The target is a DUF1828 domain-containing protein from Companilactobacillus.

Target sequence: MTSIANDKKKRESKMDNDSYLTFPFEMGTLKEIKIRKIISGDQISLTDDGKVVRELILAGIGLNQVQECATKFGVDFDNQTLTITTDIDHVKMAKDKILQTMLLLATR

Starting nanobody, numbered sequentially along the chain: QVQLQESGGGLVQAGGSLRLSCAASGNTVSRMPVGWYRQAPGKEREFVAGIIADDTLYADSVKGRFTISRDNAKNTVYLQMNSLKPEDTAVYYCAAVRGPLLTSYWGQGTQVTVSS

Predicted complex (target, then binder):
């Protein structure tokens, strides 16, 4: 019988159906940046799952600064998480926008 | 600790080209986000180009004209600037980010002046 911990592990294994964009560079305490791709119908979302935002907050970057920068690049900032949703043909543009947001905030 | 030194700026006519260099010392920048920024007189500093791992990023105003690259053996990041316009006139800075507090290390800047 699958427990809640096994359900979490199975949802993480189901993330094999959600692919990751992995960038082998350090940001804060992270040794690499993982951006999760979520496919829903003809839409795709790229999200940091709040992990990059957490590093920015720990570094003293304010939530208003994150919101302002995210808005500039068309990236949604909600529940301390960066997400950009686009149709599947524009994944590269969406990737560029979320990475630009992260870089600009990290170099404030 | 990382020290950054820009070079390669100068005076150039519109339509010309320059290559800026950002030489790093004190630590390798191969795993750090590195960006180029510029500040024209009376304006806020703005993002120009960035390199994050193997991904390159560009402000819309420079796409197709500027190319960022990195030479890990020389610990140097470059900005190749082609088809320069008077609007590109600014002091250009490179910056790298390191550590758990995301400490930013900035160069001193190099002046680029594009005449009509």
């Amino acid at each position: 019988m699958t427990s809640i911990a096994n359900d979490k592990k199975k949802r993480e294994s189901k993330m094999d159906n959600d692919s990751y964009l992995t960038f082998p560079f350090e940001m804060g305490t992270l040794k690499e940046i993982k951006i999760r791709k979520i496919i829903s119908g003809d839409q795709i979302s790229l999200t940091d799952d709040g992990k990059v935002v957490r590093e920015l907050i720990l570094a003293g970057i304010g939530l208003n600064q994150v919101q302002e920068c995210a808005t500039k690049f068309g990236v949604d900032f909600d529940n301390q998480t960066l997400t950009i949703t686009t149709d599947i043909d524009h994944v590269k543009m969406a990737k560029d926008k979320i990475l630009q947001t992260m870089l600009l905030l990290a170099t404030r | 600790q990382v020290q950054l030194q820009e070079s390669g700026g100068g005076l150039v006519q519109a339509g010309g080209s320059l290559r800026l260099s950002c030489a790093a010392s004190g630590n390798t920048v191969s795993r750090m986000p590195v960006g180029w920024y510029r500040q024209a007189p009376g304006k806020e500093r703005e993002f120009v180009a960035g390199i994050i791992a193997d991904d390159t990023l560009y402000a819309d105003s420079v796409k197709g004209r500027f190319t960022i690259s990195r030479d890990n053996a020389k610990n140097t990041v470059y900005l190749q600037m082609n088809s320069l316009k008077p609007e590109d006139t600014a002091v250009y800075y490179c910056a790298a980010v390191r550590g758990p507090l995301l400490t930013s290390y900035w160069g001193q800047g190099t002046q680029v002046t594009v005449s009509s």

Nothing here was measured: all structures and outcomes are computed predictions.

Is L102I predicted to improve, impair or maintain the starting nanobody's binding? It likely impairs it. Leucine 102 in CDR3 packs against target M27, G28, L56, A59 and A106, whereas the variant has no reliable pose. Isoleucine branches nearer the backbone and may suit this patch less well here. The starting design remains the baseline, the best so far.

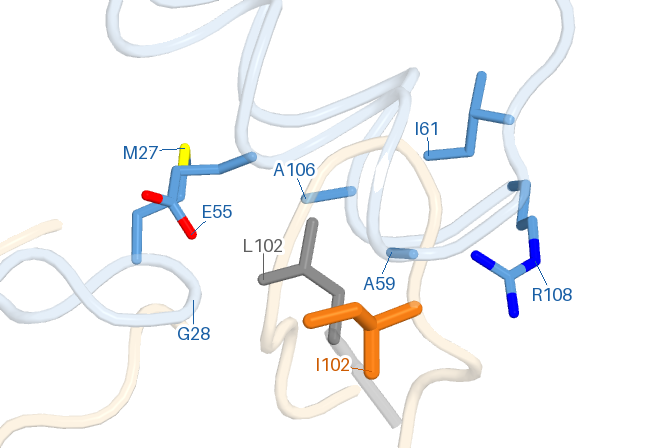
L102I overlaid on the earlier pose, with the old side chain gray, the new one orange, and target residues including M27, A59 and A106 blue. Only one of the repeated predictions is pictured each time, with dashes for its possible hydrogen bonds; the text follows the consensus of the predictions, so the two can differ.

Is predicted binding diminished with D55N and P100G? Yes, greatly, and the variant finds no dependable pose. D55 in CDR2 rests on target F23 and forms a salt bridge with K95, while P100 in CDR3 only grazes the target. Losing the charge or loosening the loop could each be responsible.

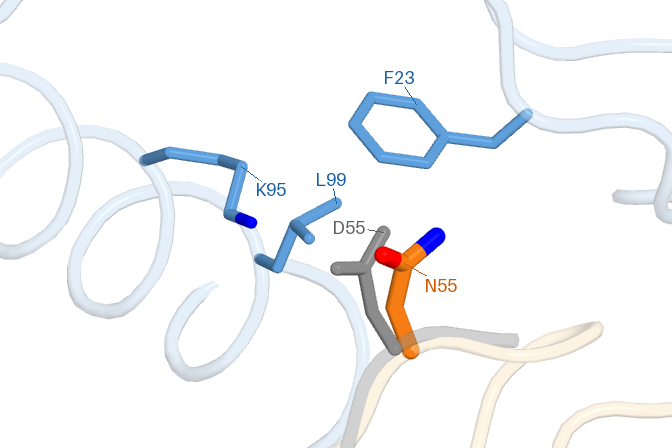
D55N overlaid on the earlier pose, beside target F23, K95 and L99.

With G50A and L101T, is expected binding better, worse or the same? Far better, and this becomes the baseline. Position 50 in CDR2 skims target L103 before and after, and CDR3 position 101 gives up its faint contacts. Elsewhere, binder G99 gains a backbone hydrogen bond with target G28, P100 meets target E26, and P33 replaces F47 against target L103. The binder may seat itself better, though neither swap can be credited alone.

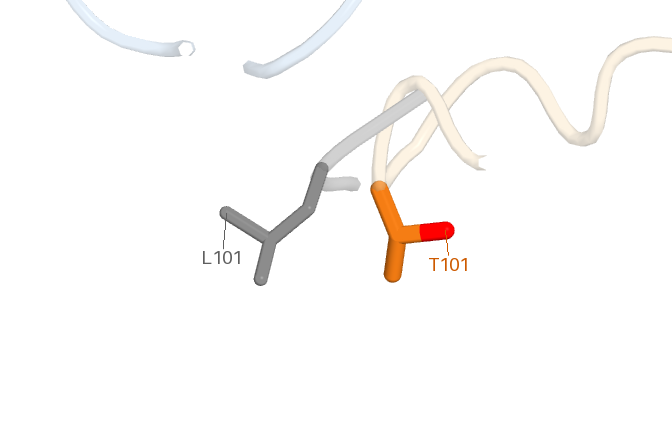
L101T, with the old binder overlaid on the new pose and no target residue near enough to draw.

Do I52V and P100M leave modelled binding better or worse than the baseline? Much worse, with no trustworthy pose. In the baseline, CDR2's I52 lies against target F25 and CDR3's P100 against target E26. Valine may be too short for the aromatic ring, or methionine may relax a useful bend.

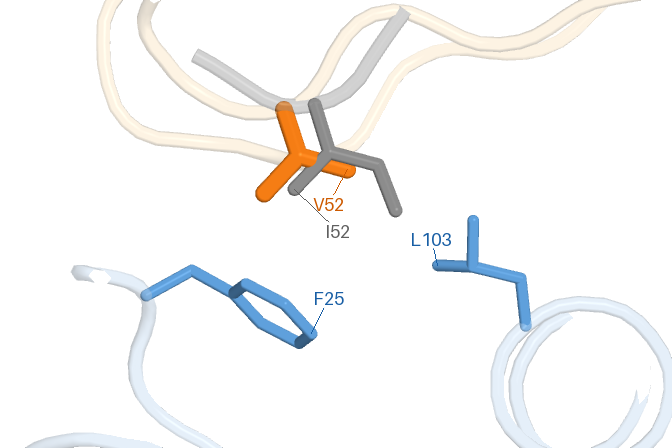
I52V beside target F25 and L103.

How does the V97I and G99T variant fare in prediction? Far worse, and its placement is uncertain. Within CDR3, V97 packs against target A106 and T107, and G99 bonds backbone to backbone with target G28. Both swaps add bulk where the chains probably approach too closely to allow it.

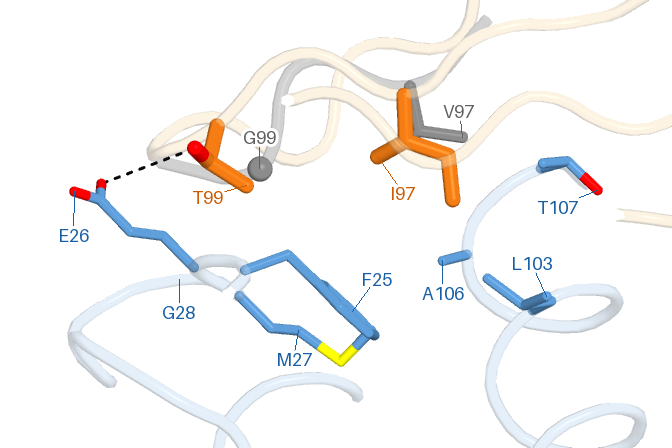
V97I and G99T among target residues including G28, A106 and T107.

Should A50W improve, impair or maintain binding? It is predicted to impair it. Tryptophan presses against target L103, which alanine only brushes, but binder S104 loses a hydrogen bond to the backbone of target R108. The large ring may nudge the binder out of position.

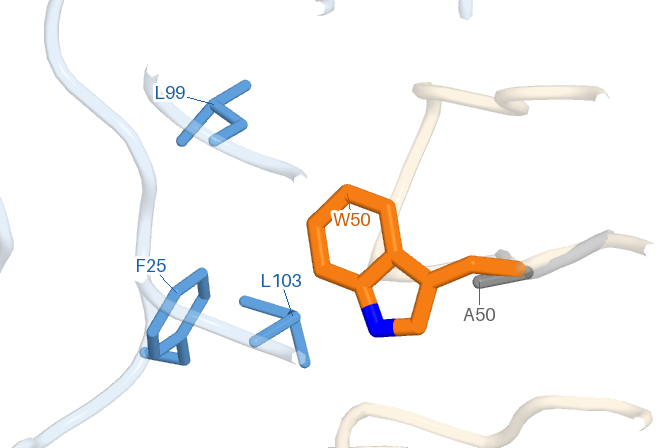
A50W near target F25, L99 and L103, with the old binder overlaid on the new pose.

Is expected binding diminished by D55Y? No, it is enhanced, and Y55 joins the baseline. The salt bridge with target K95 goes, but tyrosine keeps the contact with F23, packs against K95 and L99, and hydrogen bonds to D96. A ring with a polar tip seems to suit this mixed greasy and charged surface.

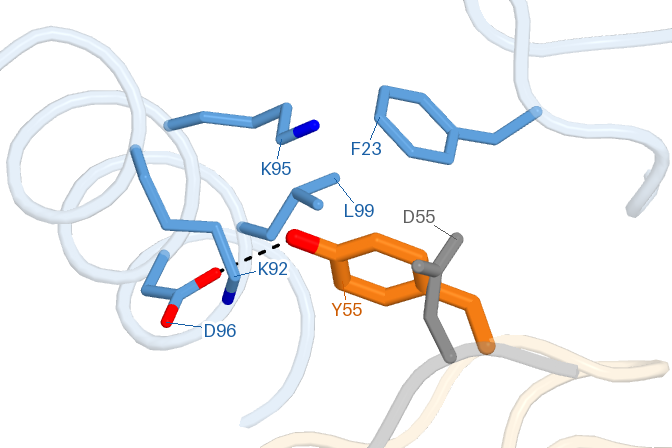
D55Y with target F23, K92, K95, D96 and L99.

Is the S104D variant predicted to be better, worse or the same? Far worse. This CDR3 serine sits lightly against target A106, T107 and R108. Aspartate packs against T107, while binder Y58 loses its backbone hydrogen bond to target Q100. A negative charge may be unwelcome beside the backbone carbonyls at the target's C-terminus.

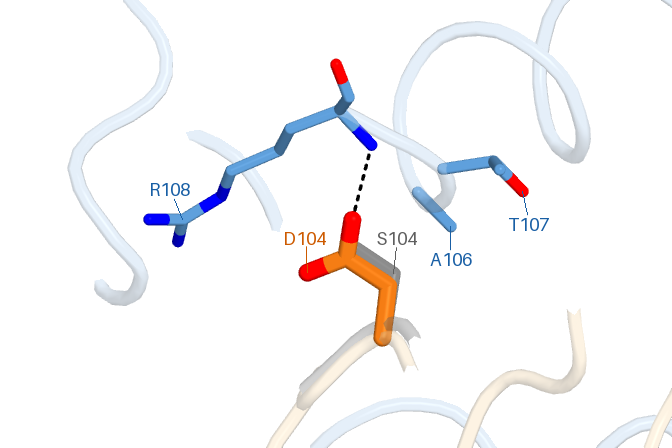
S104D next to target A106, T107 and R108.

Do P33I and S104A leave computed binding better or worse? Worse. In CDR1, isoleucine keeps proline's contact with target F25 and adds L103, while alanine 104 settles against target T107. These added contacts do not explain the decline, which might reflect losing proline's rigidity or serine's hydroxyl.

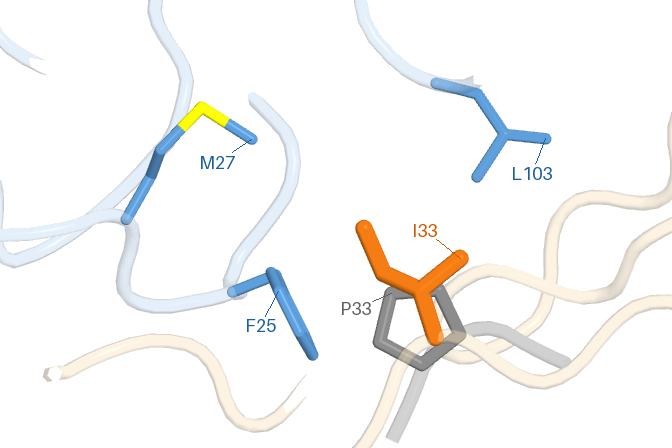
P33I beside target F25, M27 and L103.

How is P100R expected to fare against the baseline? About equally, so it is not carried forward. Arginine lies against target E26 as proline does, with no salt bridge despite the opposite charges. This CDR3 position apparently does not require proline.

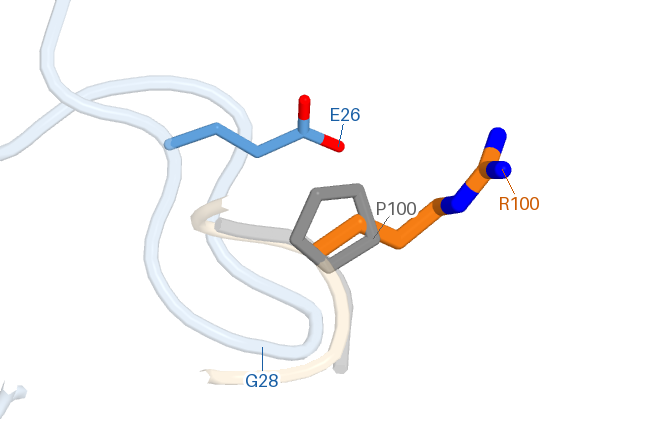
P100R near target E26 and G28.

Are R31K and T101Y likely to improve, impair or maintain binding? The prediction is a severe impairment. Neither R31 in CDR1 nor T101 in CDR3 holds a steady target contact in the baseline. Afterwards, lysine just brushes target P24 and tyrosine still makes no lasting contact, so the contacts leave this loss unexplained.

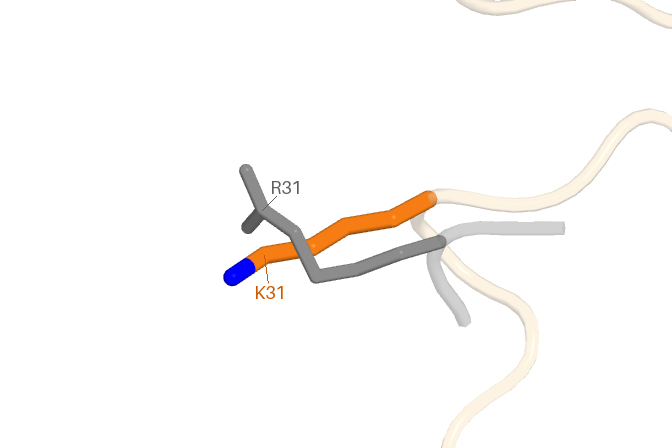
R31K, with no target residue close enough to show.

Is modelled binding diminished in the P33V variant? Yes. Like isoleucine, valine reaches target L103 as well as F25, and binder L102 and W106 add contacts with target E55 and R108. Since both branched replacements appear in poorer variants, proline's hold on the CDR1 backbone may matter more than extra packing.

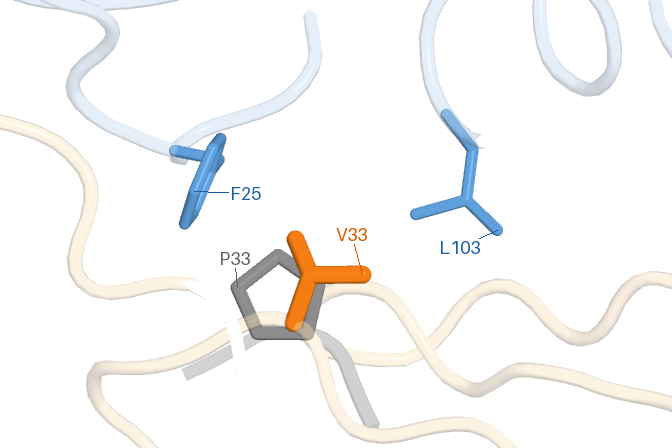
P33V beside target F25 and L103.

With V29I and A53G, is predicted binding better, worse or the same? Better, and both swaps enter the baseline. Position 29 in CDR1 has no steady target contact either way, and glycine 53 in CDR2 eases away from target P24, against which alanine packs. Relieved crowding or better internal packing might help, but the contacts do not settle which.

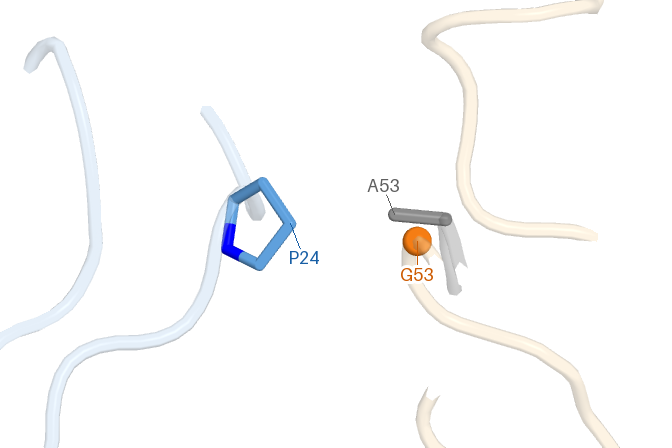
A53G next to target P24.

Do Y55D and L102I leave expected binding better or worse? Worse. Aspartate recovers the salt bridge with target K95 but gives up L99 and the hydrogen bond to D96, and binder Y58 loses its bond to target Q100. Isoleucine keeps target M27, L56 and A59 and adds G28, E55 and A106, evidently without making up the difference.

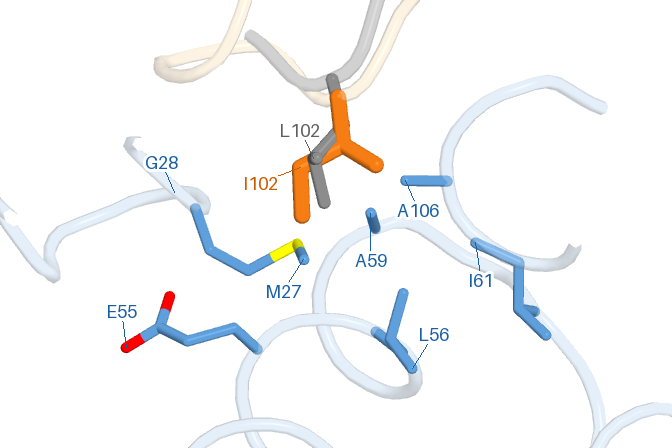
L102I among target residues including M27, E55, L56, A59 and A106.

How does Y55D alone fare in prediction? Far worse than the baseline. The same exchange of contacts occurs at position 55, and the bond between binder Y58 and target Q100 again disappears, supporting tyrosine's value. The milder drop with L102I suggests that isoleucine's effect depends on the surrounding sequence.

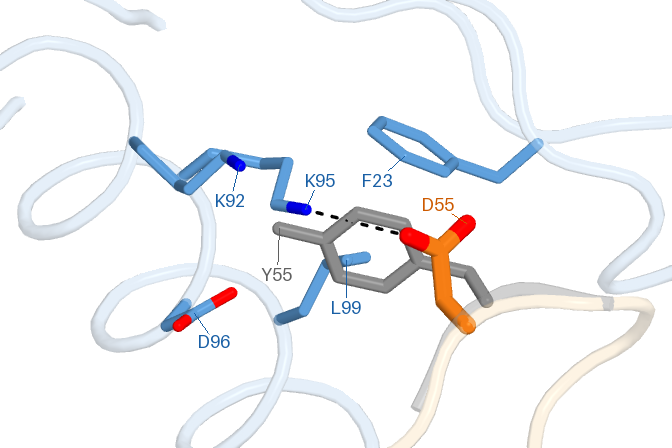
Y55D with target F23, K92, K95, D96 and L99.

Would A50V and S104G improve, impair or maintain binding? They are expected to impair it sharply. Valine packs against target L103, while glycine forfeits the hydrogen bonds serine makes in this baseline to the backbone of target A106 and R108. Despite some new packing elsewhere, framework Y37 and F47 lose target T107 and L104 respectively. Either swap could be unsettling the fit.

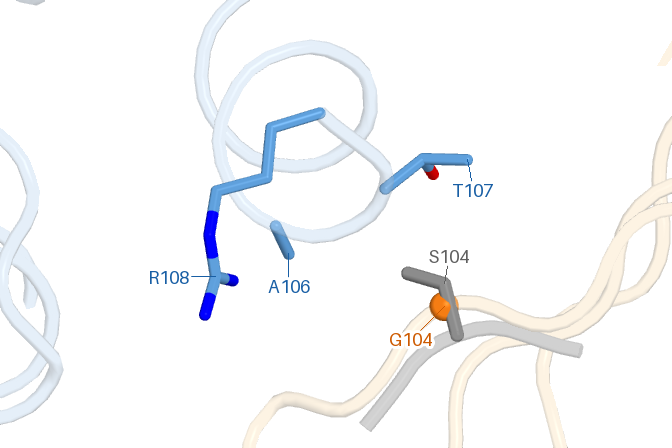
S104G beside target A106, T107 and R108.

Is computed binding diminished with G99S and L102F? Yes, markedly. Serine hydrogen bonds to the backbone of target E26 and G28, and phenylalanine spreads beyond leucine's patch onto G28, E55 and A106. However, binder Y58 loses its bond to target Q100, and framework D60 its salt bridge with target K97. A bulkier CDR3 may pull the other side of the interface loose.

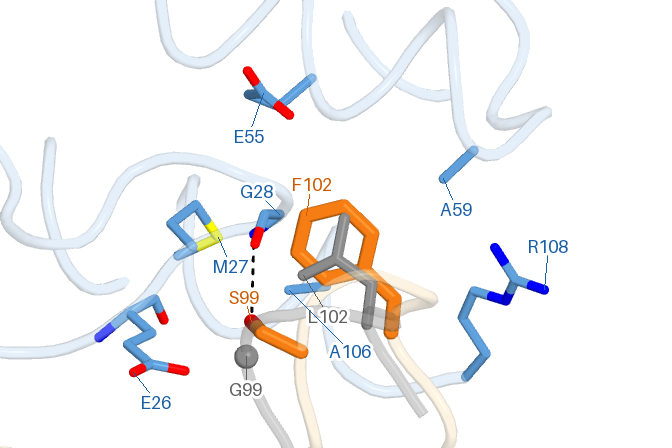
G99S and L102F among target residues including E26, M27, G28, A59 and A106.

Is G53L predicted to be better, worse or the same? Far worse. Leucine packs against target P24, which glycine scarcely reaches, and framework F47 loses target L104. This CDR2 position seems to favor a small residue, perhaps because bulk levers the binder away.

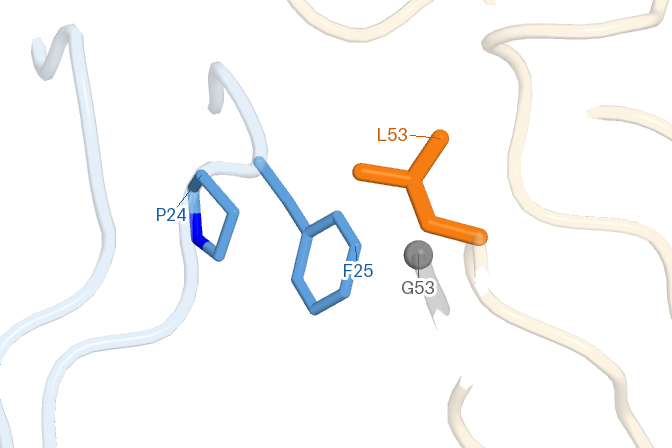
G53L next to target P24 and F25.

Which design comes out best overall? The one carrying V29I, G50A, A53G, D55Y and L101T, which has a confidently modelled interface and is predicted to bind far better than the start.

Final sequence: QVQLQESGGGLVQAGGSLRLSCAASGNTISRMPVGWYRQAPGKEREFVAAIIGDYTLYADSVKGRFTISRDNAKNTVYLQMNSLKPEDTAVYYCAAVRGPTLTSYWGQGTQVTVSS

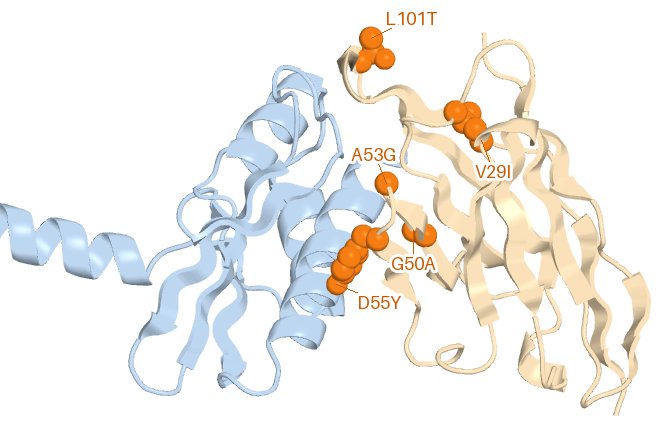
The final complex, with the target pale blue, the binder pale orange and the changed side chains as orange spheres.

What does this target want from a binder? The predictions favor hydrophobic cover for its F25 loop and neighboring helices, secured by hydrogen bonds. Binder P33 and I52 meet target F25, L102 covers target M27, L56 and A59, and Y37, F47, L57, V97 and W106 line the target stretch from D96 to T107. Binder position 55 does best as tyrosine, packing against target F23 and L99 while bonding to D96. Binder G99 and S104 bond to the target's backbone, and Y58 and D60 hold target Q100 and K97.

The predictions also favor small residues at binder positions 50, 53 and 99, while position 100 tolerates arginine. They argue against branched replacements for P33, aspartate at 55 or 104, and bulk that adds local contact at the expense of contacts elsewhere.